Designing a minibinder for a CENP-V/GFA domain protein

The binder covers a largely nonpolar patch of strands, bordered by loops and the C-terminal tail, on a CENP-V/GFA domain-containing protein from leotiomyceta.

Target sequence: MATTGSCSCGNIKWAFSGEPIVSCICHCNRCKRSNGSLCSLNLIVPAPSFRLPSGTPKAFTTQGGSGADATSHFCENCGSQLYITSSAAPGLVIIKSGTIDDVGLLEEKFKPTVEIHCDSKLGFVPNLTATSFAGQMPR

Starting binder: SGLNLTDEMDADEALAEAQRVMKQAEKEGTVGEAALEYGPRIIKRFRQLMAEADDDDEDDRRKKKRLREWRDYLQAVIAMVLLN

The 84-residue binder has three helices, with helix 3 supplying most of the interface. All structures and binding effects described here are computed, and nothing has been measured. Each round mutates the baseline, meaning the best binder so far.

1. What does p.Met80Leu do in helix 3? Computed binding stays about level, so the baseline keeps methionine. Both side chains rest against target Ile116, His117 and Phe133, suggesting that one medium-sized nonpolar residue can stand in for the other.

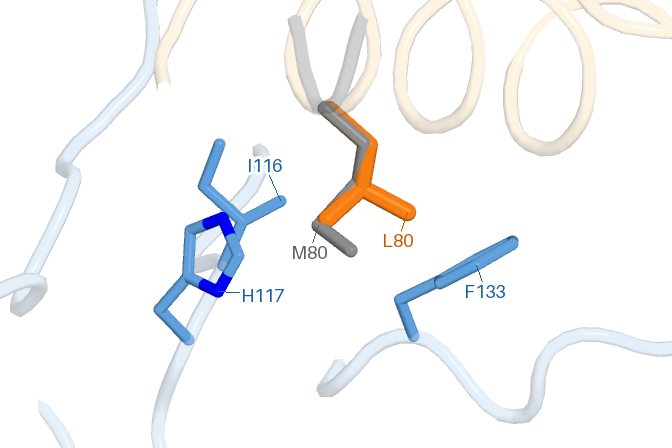
Binder p.Met80Leu is shown with the old side chain gray, the new one orange, and target Ile116, His117 and Phe133 blue. Each close-up shows one of several predicted models, with close polar atoms joined by dashes; the text goes by what most predictions agree on, which may be fewer bonds.

2. How do p.Met22Gln in helix 1 and p.Pro40Arg in helix 2 fare together? The pair ranks far worse and is dropped. The binder docks differently: position 22 trades target Met137 for a glancing touch on Thr131, and position 40 leaves target Ile21 without finding a stable partner. Both mutations replace nonpolar contacts with polar groups, and either could be responsible.

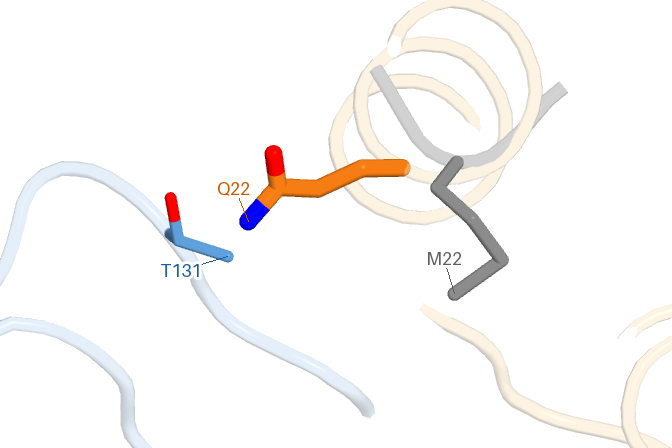
Binder p.Met22Gln appears near target Thr131, with the old binder overlaid on the new pose.

3. Does p.Ile43Leu matter in helix 2? It gives a poorer predicted binder, so isoleucine stays. Either residue only grazes target Ile21, which explains little. Farther away, binder Met22, Lys23 and Glu26 lose target Met137, so the effect may be indirect.

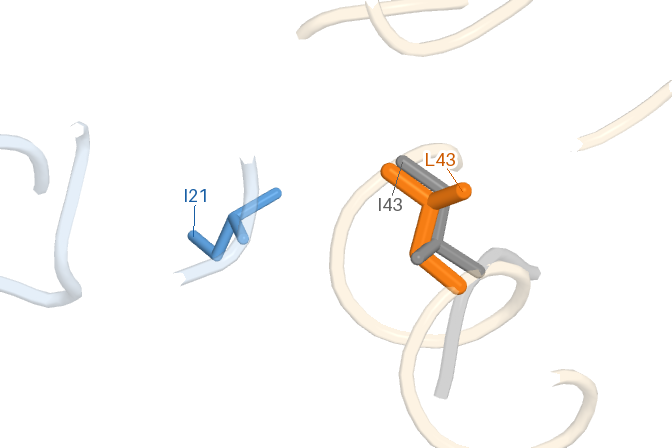
Binder p.Ile43Leu is drawn beside target Ile21.

4. What follows from p.Gln75Leu in helix 3 with p.Asn84Ser at the binder's end? Computed binding goes down sharply, and neither is kept. Leu75 lies against target Ile21 and Val22 but cannot make glutamine's hydrogen bond to the Ile21 backbone. Ser84 gains backbone hydrogen bonds to target Arg30 and Gly65, while binder Arg47 loses its links to target Glu19 and Pro20. The losses seem to outweigh the gains.

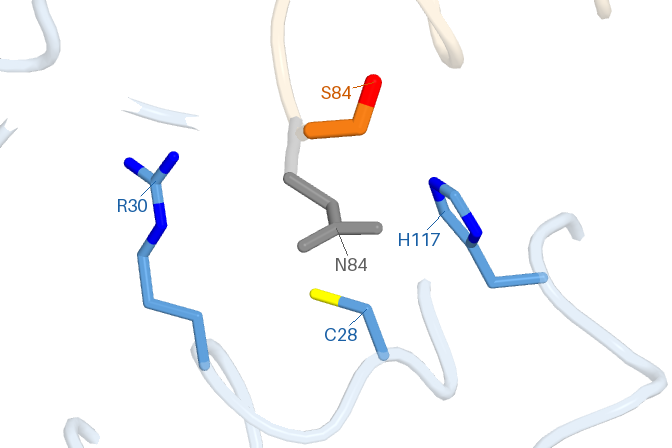
Binder p.Asn84Ser appears with target Cys28, Arg30 and His117.

5. How does helix 3 take p.Trp70Met? The design ranks about the same, and the baseline stands. Tryptophan leans on target Met137 and Pro138, whereas methionine has no lasting contact. That packing may be dispensable, or offset as binder Asp72 reaches target Val114 and Thr131.

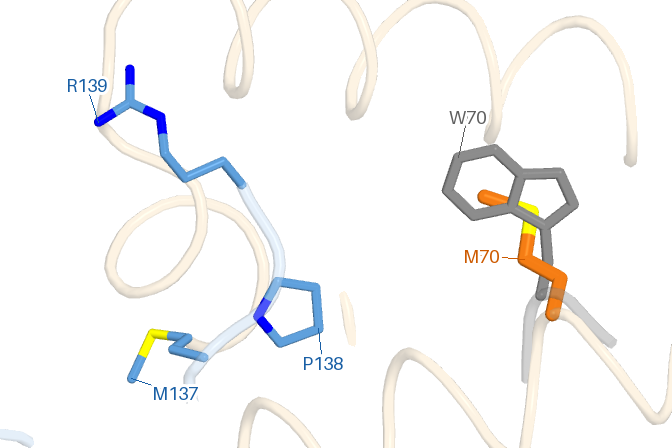
Binder p.Trp70Met is shown with target Met137, Pro138 and Arg139.

6. What if p.Ile78Val shortens a helix 3 side chain? Computed binding hardly moves, and isoleucine remains. Valine gives up target Ile44 and only brushes Leu92. New contacts from binder Ala79 to target Ile116 and binder Leu83 to target Ile94 may compensate.

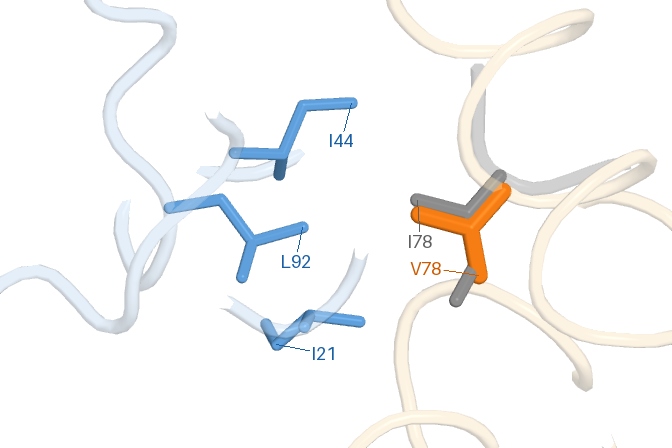
Target Ile21, Ile44 and Leu92 are drawn around binder p.Ile78Val.

7. What do p.Gln75Val and p.Met80Asp do in helix 3? Computed binding goes up, and both enter the baseline. Val75 loses the hydrogen bond to target Ile21 but touches Val22 and Val114. Asp80 leaves target Ile116 and Phe133, hydrogen-bonds to His117 and the Met137 backbone, and forms a salt bridge with Arg139. A carboxylate plausibly suits this arginine-tipped tail, though this round cannot separate the mutations.

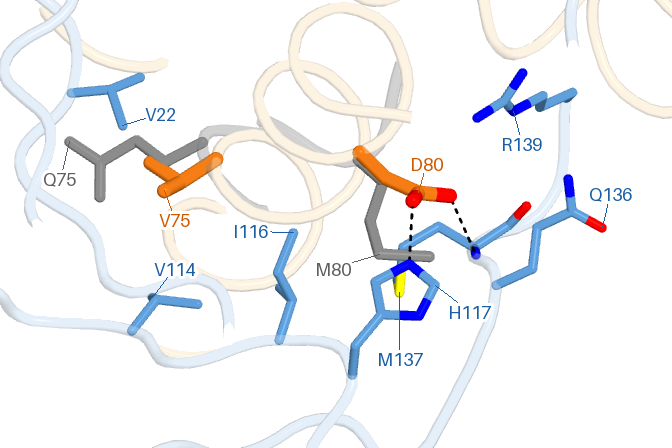
Binder p.Gln75Val and p.Met80Asp appear with target Val22, Val114, His117, Met137 and Arg139.

8. How does p.Pro40Phe fare in helix 2? The calculation disfavors it, and proline stays. Both rings sit against target Ile21, so the contacts leave the decline unexplained. The larger side chain gains no new partner.

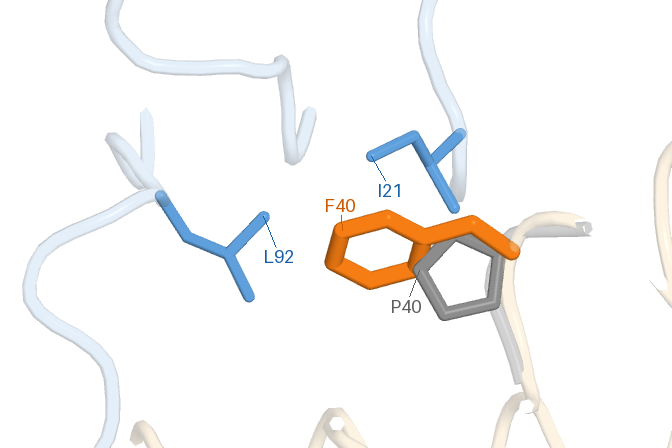
Binder p.Pro40Phe is drawn with target Ile21 and Leu92.

9. What comes of p.Val31Tyr in helix 2 with p.Leu83Asn in helix 3? The result is a poorer predicted binder and is set aside. Tyr31 keeps target Arg139 but loses Pro138, while Asn83 keeps target Cys31 but loses Asn42. Aromatic bulk at one site or a polar amide at the other may fit less well.

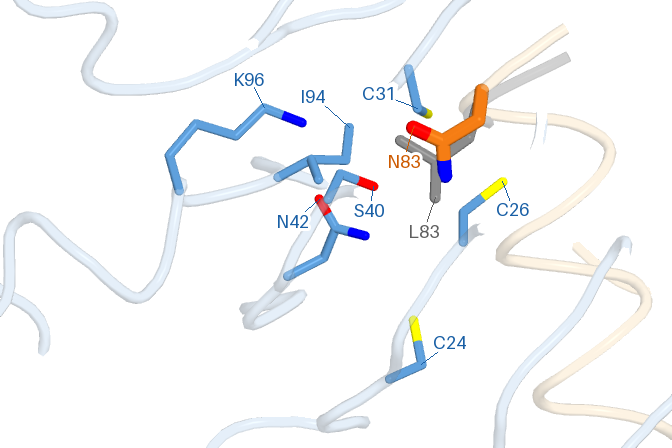
Binder p.Leu83Asn appears among target Cys24, Cys26, Cys31, Asn42 and Ile94.

10. How does helix 3 respond to p.Arg71Gln and p.Ile78His? The design ranks far worse, leaving the baseline unchanged. Position 71 loses a faint contact with target Thr113. Of the target residues that isoleucine skims, Val22, Ile44 and Leu92, histidine retains only Leu92. A polar ring may suit that greasy patch poorly, but such marginal contacts hardly explain so large a drop.

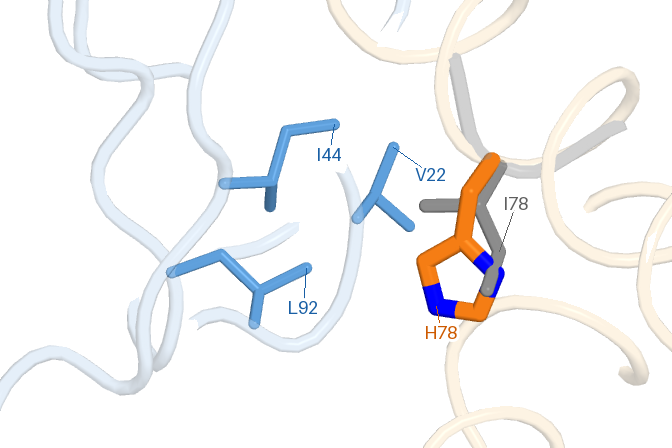
Binder p.Ile78His is shown with target Val22, Ile44 and Leu92.

11. What happens when p.Ala79Gly removes a methyl group from helix 3? Computed binding goes down, so alanine is retained. Alanine lightly touches target Cys24, Ile44 and Ile116, while glycine reaches only Ile116. Binder Val31 also loses target Pro138 and Arg139. Glycine may leave a small gap and loosen the helix.

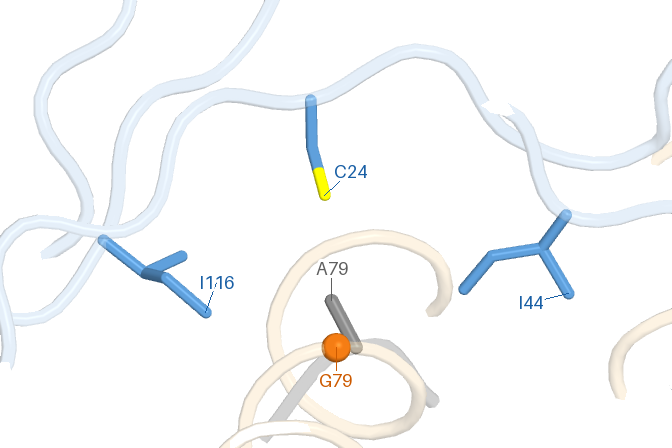
Target Cys24, Ile44 and Ile116 are drawn around binder p.Ala79Gly.

12. Where do p.Gln19Glu in helix 1 and p.Leu82Ala in helix 3 lead? They give a better predicted binder, which becomes the baseline. Position 19 has no stable target contact before or after. Ala82 keeps target Ile94 while giving up Ile44 and Leu92, and binder Ile78, Ala79 and Val81 gain target Val22, Cys24 and Ala88, respectively. The smaller residue may let the helix settle closer, although Glu19 could also contribute.

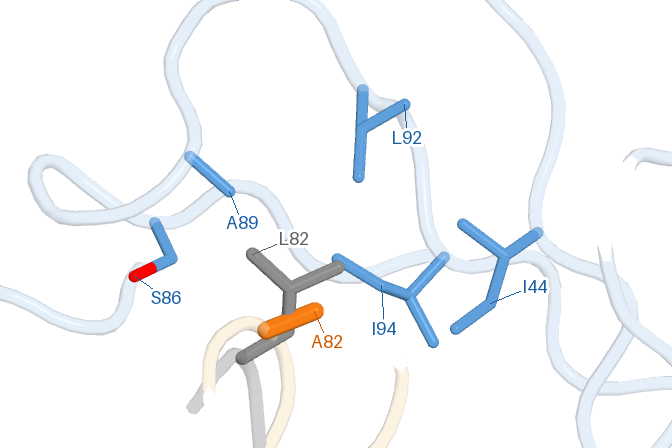
Binder p.Leu82Ala appears with target Ile44, Ser86, Ala89, Leu92 and Ile94.

13. What about p.Arg47Gln in helix 2 with p.Ala82Pro in helix 3? The calculation strongly disfavors the pair, and it is discarded. Gln47 hydrogen-bonds to the target backbone at Ile21 but no longer at Pro20. Pro82 still meets target Ile94, yet the binder shifts. Proline lacks a backbone amide hydrogen and may distort the helix here, but the shorter side chain at 47 could matter too.

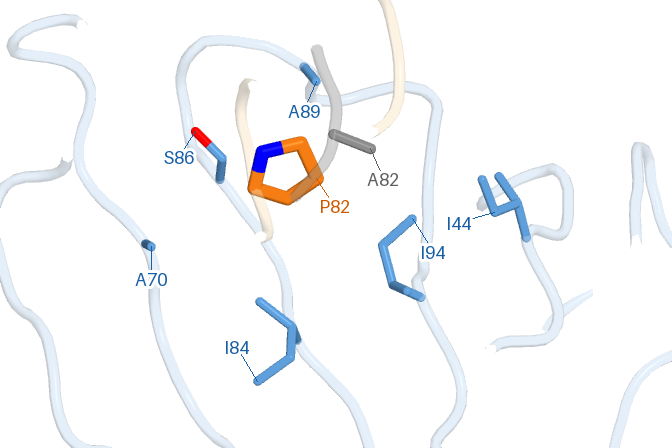
Binder p.Ala82Pro is drawn with target Ile44, Ser86, Ala89 and Ile94.

14. Does p.Asp72Thr make a difference in helix 3? Computed binding goes down steeply, so aspartate stays. Asp72 touches target Val114 and hydrogen-bonds to Thr131. Threonine contacts target Thr131 and Phe133 but loses both that bond and Val114. The carboxylate may be the better acceptor here, and branched threonine is also less suited to helices.

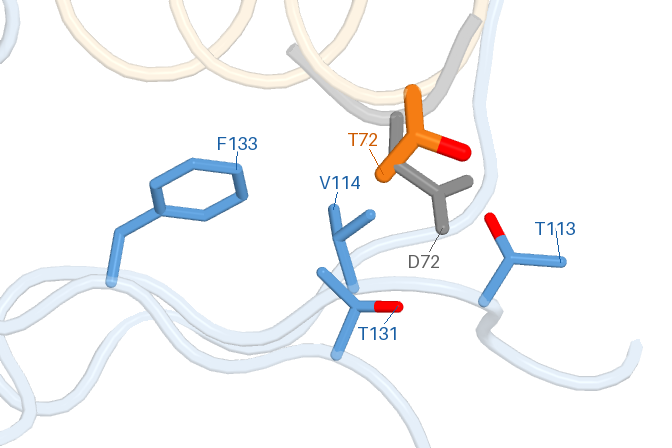
Binder p.Asp72Thr appears with target Thr113, Val114, Thr131 and Phe133.

15. What if p.Val75Gln restores the starting residue in helix 3? The design ranks better and becomes the baseline. Glutamine gives up target Val114, keeps Val22, and hydrogen-bonds to the Ile21 backbone and Thr113. Its amide apparently satisfies polar groups that valine cannot. This suggests that Asp80 drives the gain in round 7.

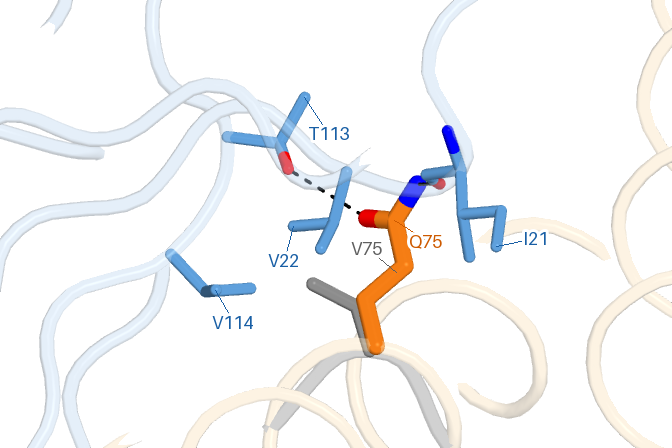
Binder p.Val75Gln is shown with target Ile21, Val22, Thr113 and Val114.

16. How do p.Asp80Asn and p.Val81Arg fare in helix 3? They make a poorer predicted binder and are not kept. Neutral Asn80 still hydrogen-bonds to target His117 but loses Gln136, Met137 and the Arg139 salt bridge. Arg81 bonds to the target Ala88 backbone but loses Arg139. The combined shift toward positive charge may discourage contact with the tail.

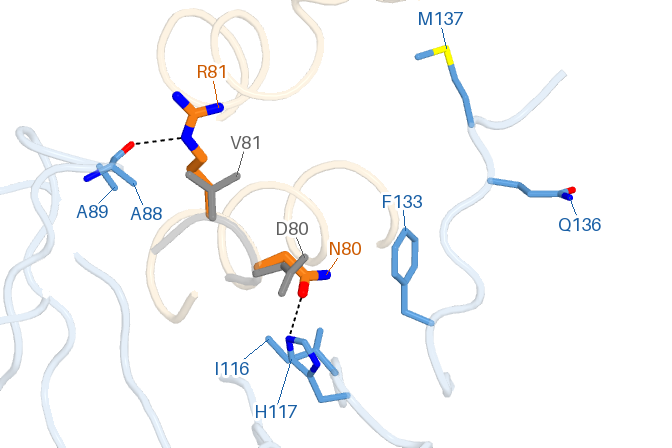
Binder p.Asp80Asn and p.Val81Arg appear with target Ala88, Ile116, His117, Gln136 and Met137.

17. What results from p.Pro40Met in helix 2 with p.Tyr73Leu in helix 3? The pair ranks far worse, and the baseline holds. Met40 keeps target Ile21 and adds Leu92, while Leu73 exchanges target Met137 and Pro138 for Phe133. Tyrosine's broad ring may support the tail better, but replacing binder Pro40 is costly by itself in round 8, so the blame is uncertain.

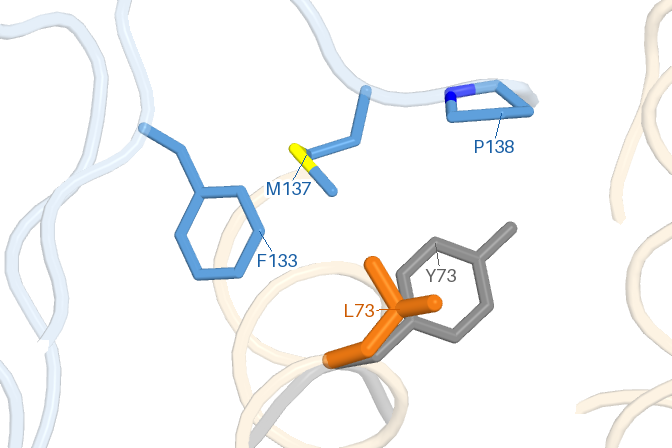
Binder p.Tyr73Leu is drawn with target Phe133, Met137 and Pro138.

18. Do p.Ala11Pro in helix 1 and p.Gly32Ala in helix 2 alter the picture? Computed binding is essentially unchanged, and neither is adopted. Position 11 has no consistent target partner either way. Where glycine only skirts the tail, Ala32 rests on target Arg139 and adds a hydrogen bond between backbones, without evident net benefit.

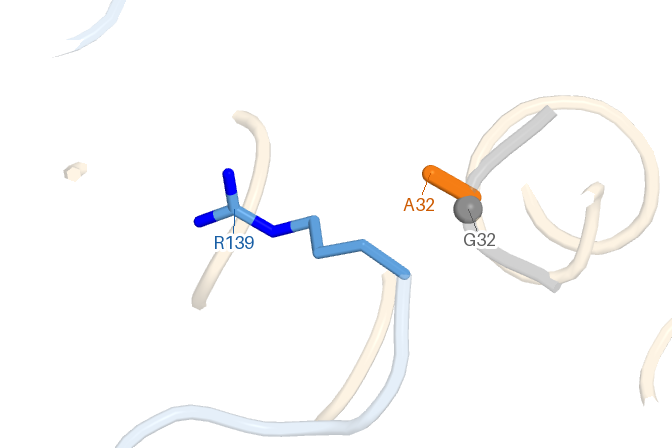
Binder p.Gly32Ala appears beside target Arg139.

The best design overall is the baseline from round 15, a far better predicted binder than the start. It carries p.Gln19Glu, p.Met80Asp and p.Leu82Ala, with position 75 back at glutamine.

Final binder: SGLNLTDEMDADEALAEAERVMKQAEKEGTVGEAALEYGPRIIKRFRQLMAEADDDDEDDRRKKKRLREWRDYLQAVIADVALN

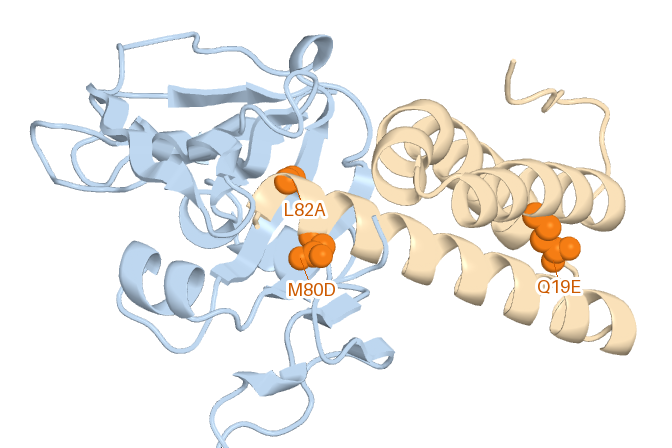
The final complex shows the target in pale blue and the binder in pale orange, with side chains that differ from the start as orange spheres.

For this target, the predictions favor a helix 3 that combines close packing with well-placed polar groups. Binder Asp72 offers a carboxylate to target Thr131, and binder Gln75 an amide to target Ile21 and Thr113; single mutations support both choices. Binder Asp80 engages target His117 and Arg139, with support from paired mutations. Small binder residues, Ala79 and probably Ala82, suit the strand surface at target Cys24 and Ile94.

Around this core, the favored model keeps binder Pro40 and the long hydrogen-bond donor Arg47 by target Ile21, and nonpolar binder Leu83 by target Asn42 and Ile94. The binder's compact Val31 and aromatic Tyr73 hold the target's tail. Of these, only position 40 is tested alone.

The predictions argue against binder Phe40, Leu43, Thr72, Val75 and Gly79. Less certainly, since the evidence comes from pairs, they argue against proline at 82, polar residues at 78 or 83, and a more positive charge around 80 and 81.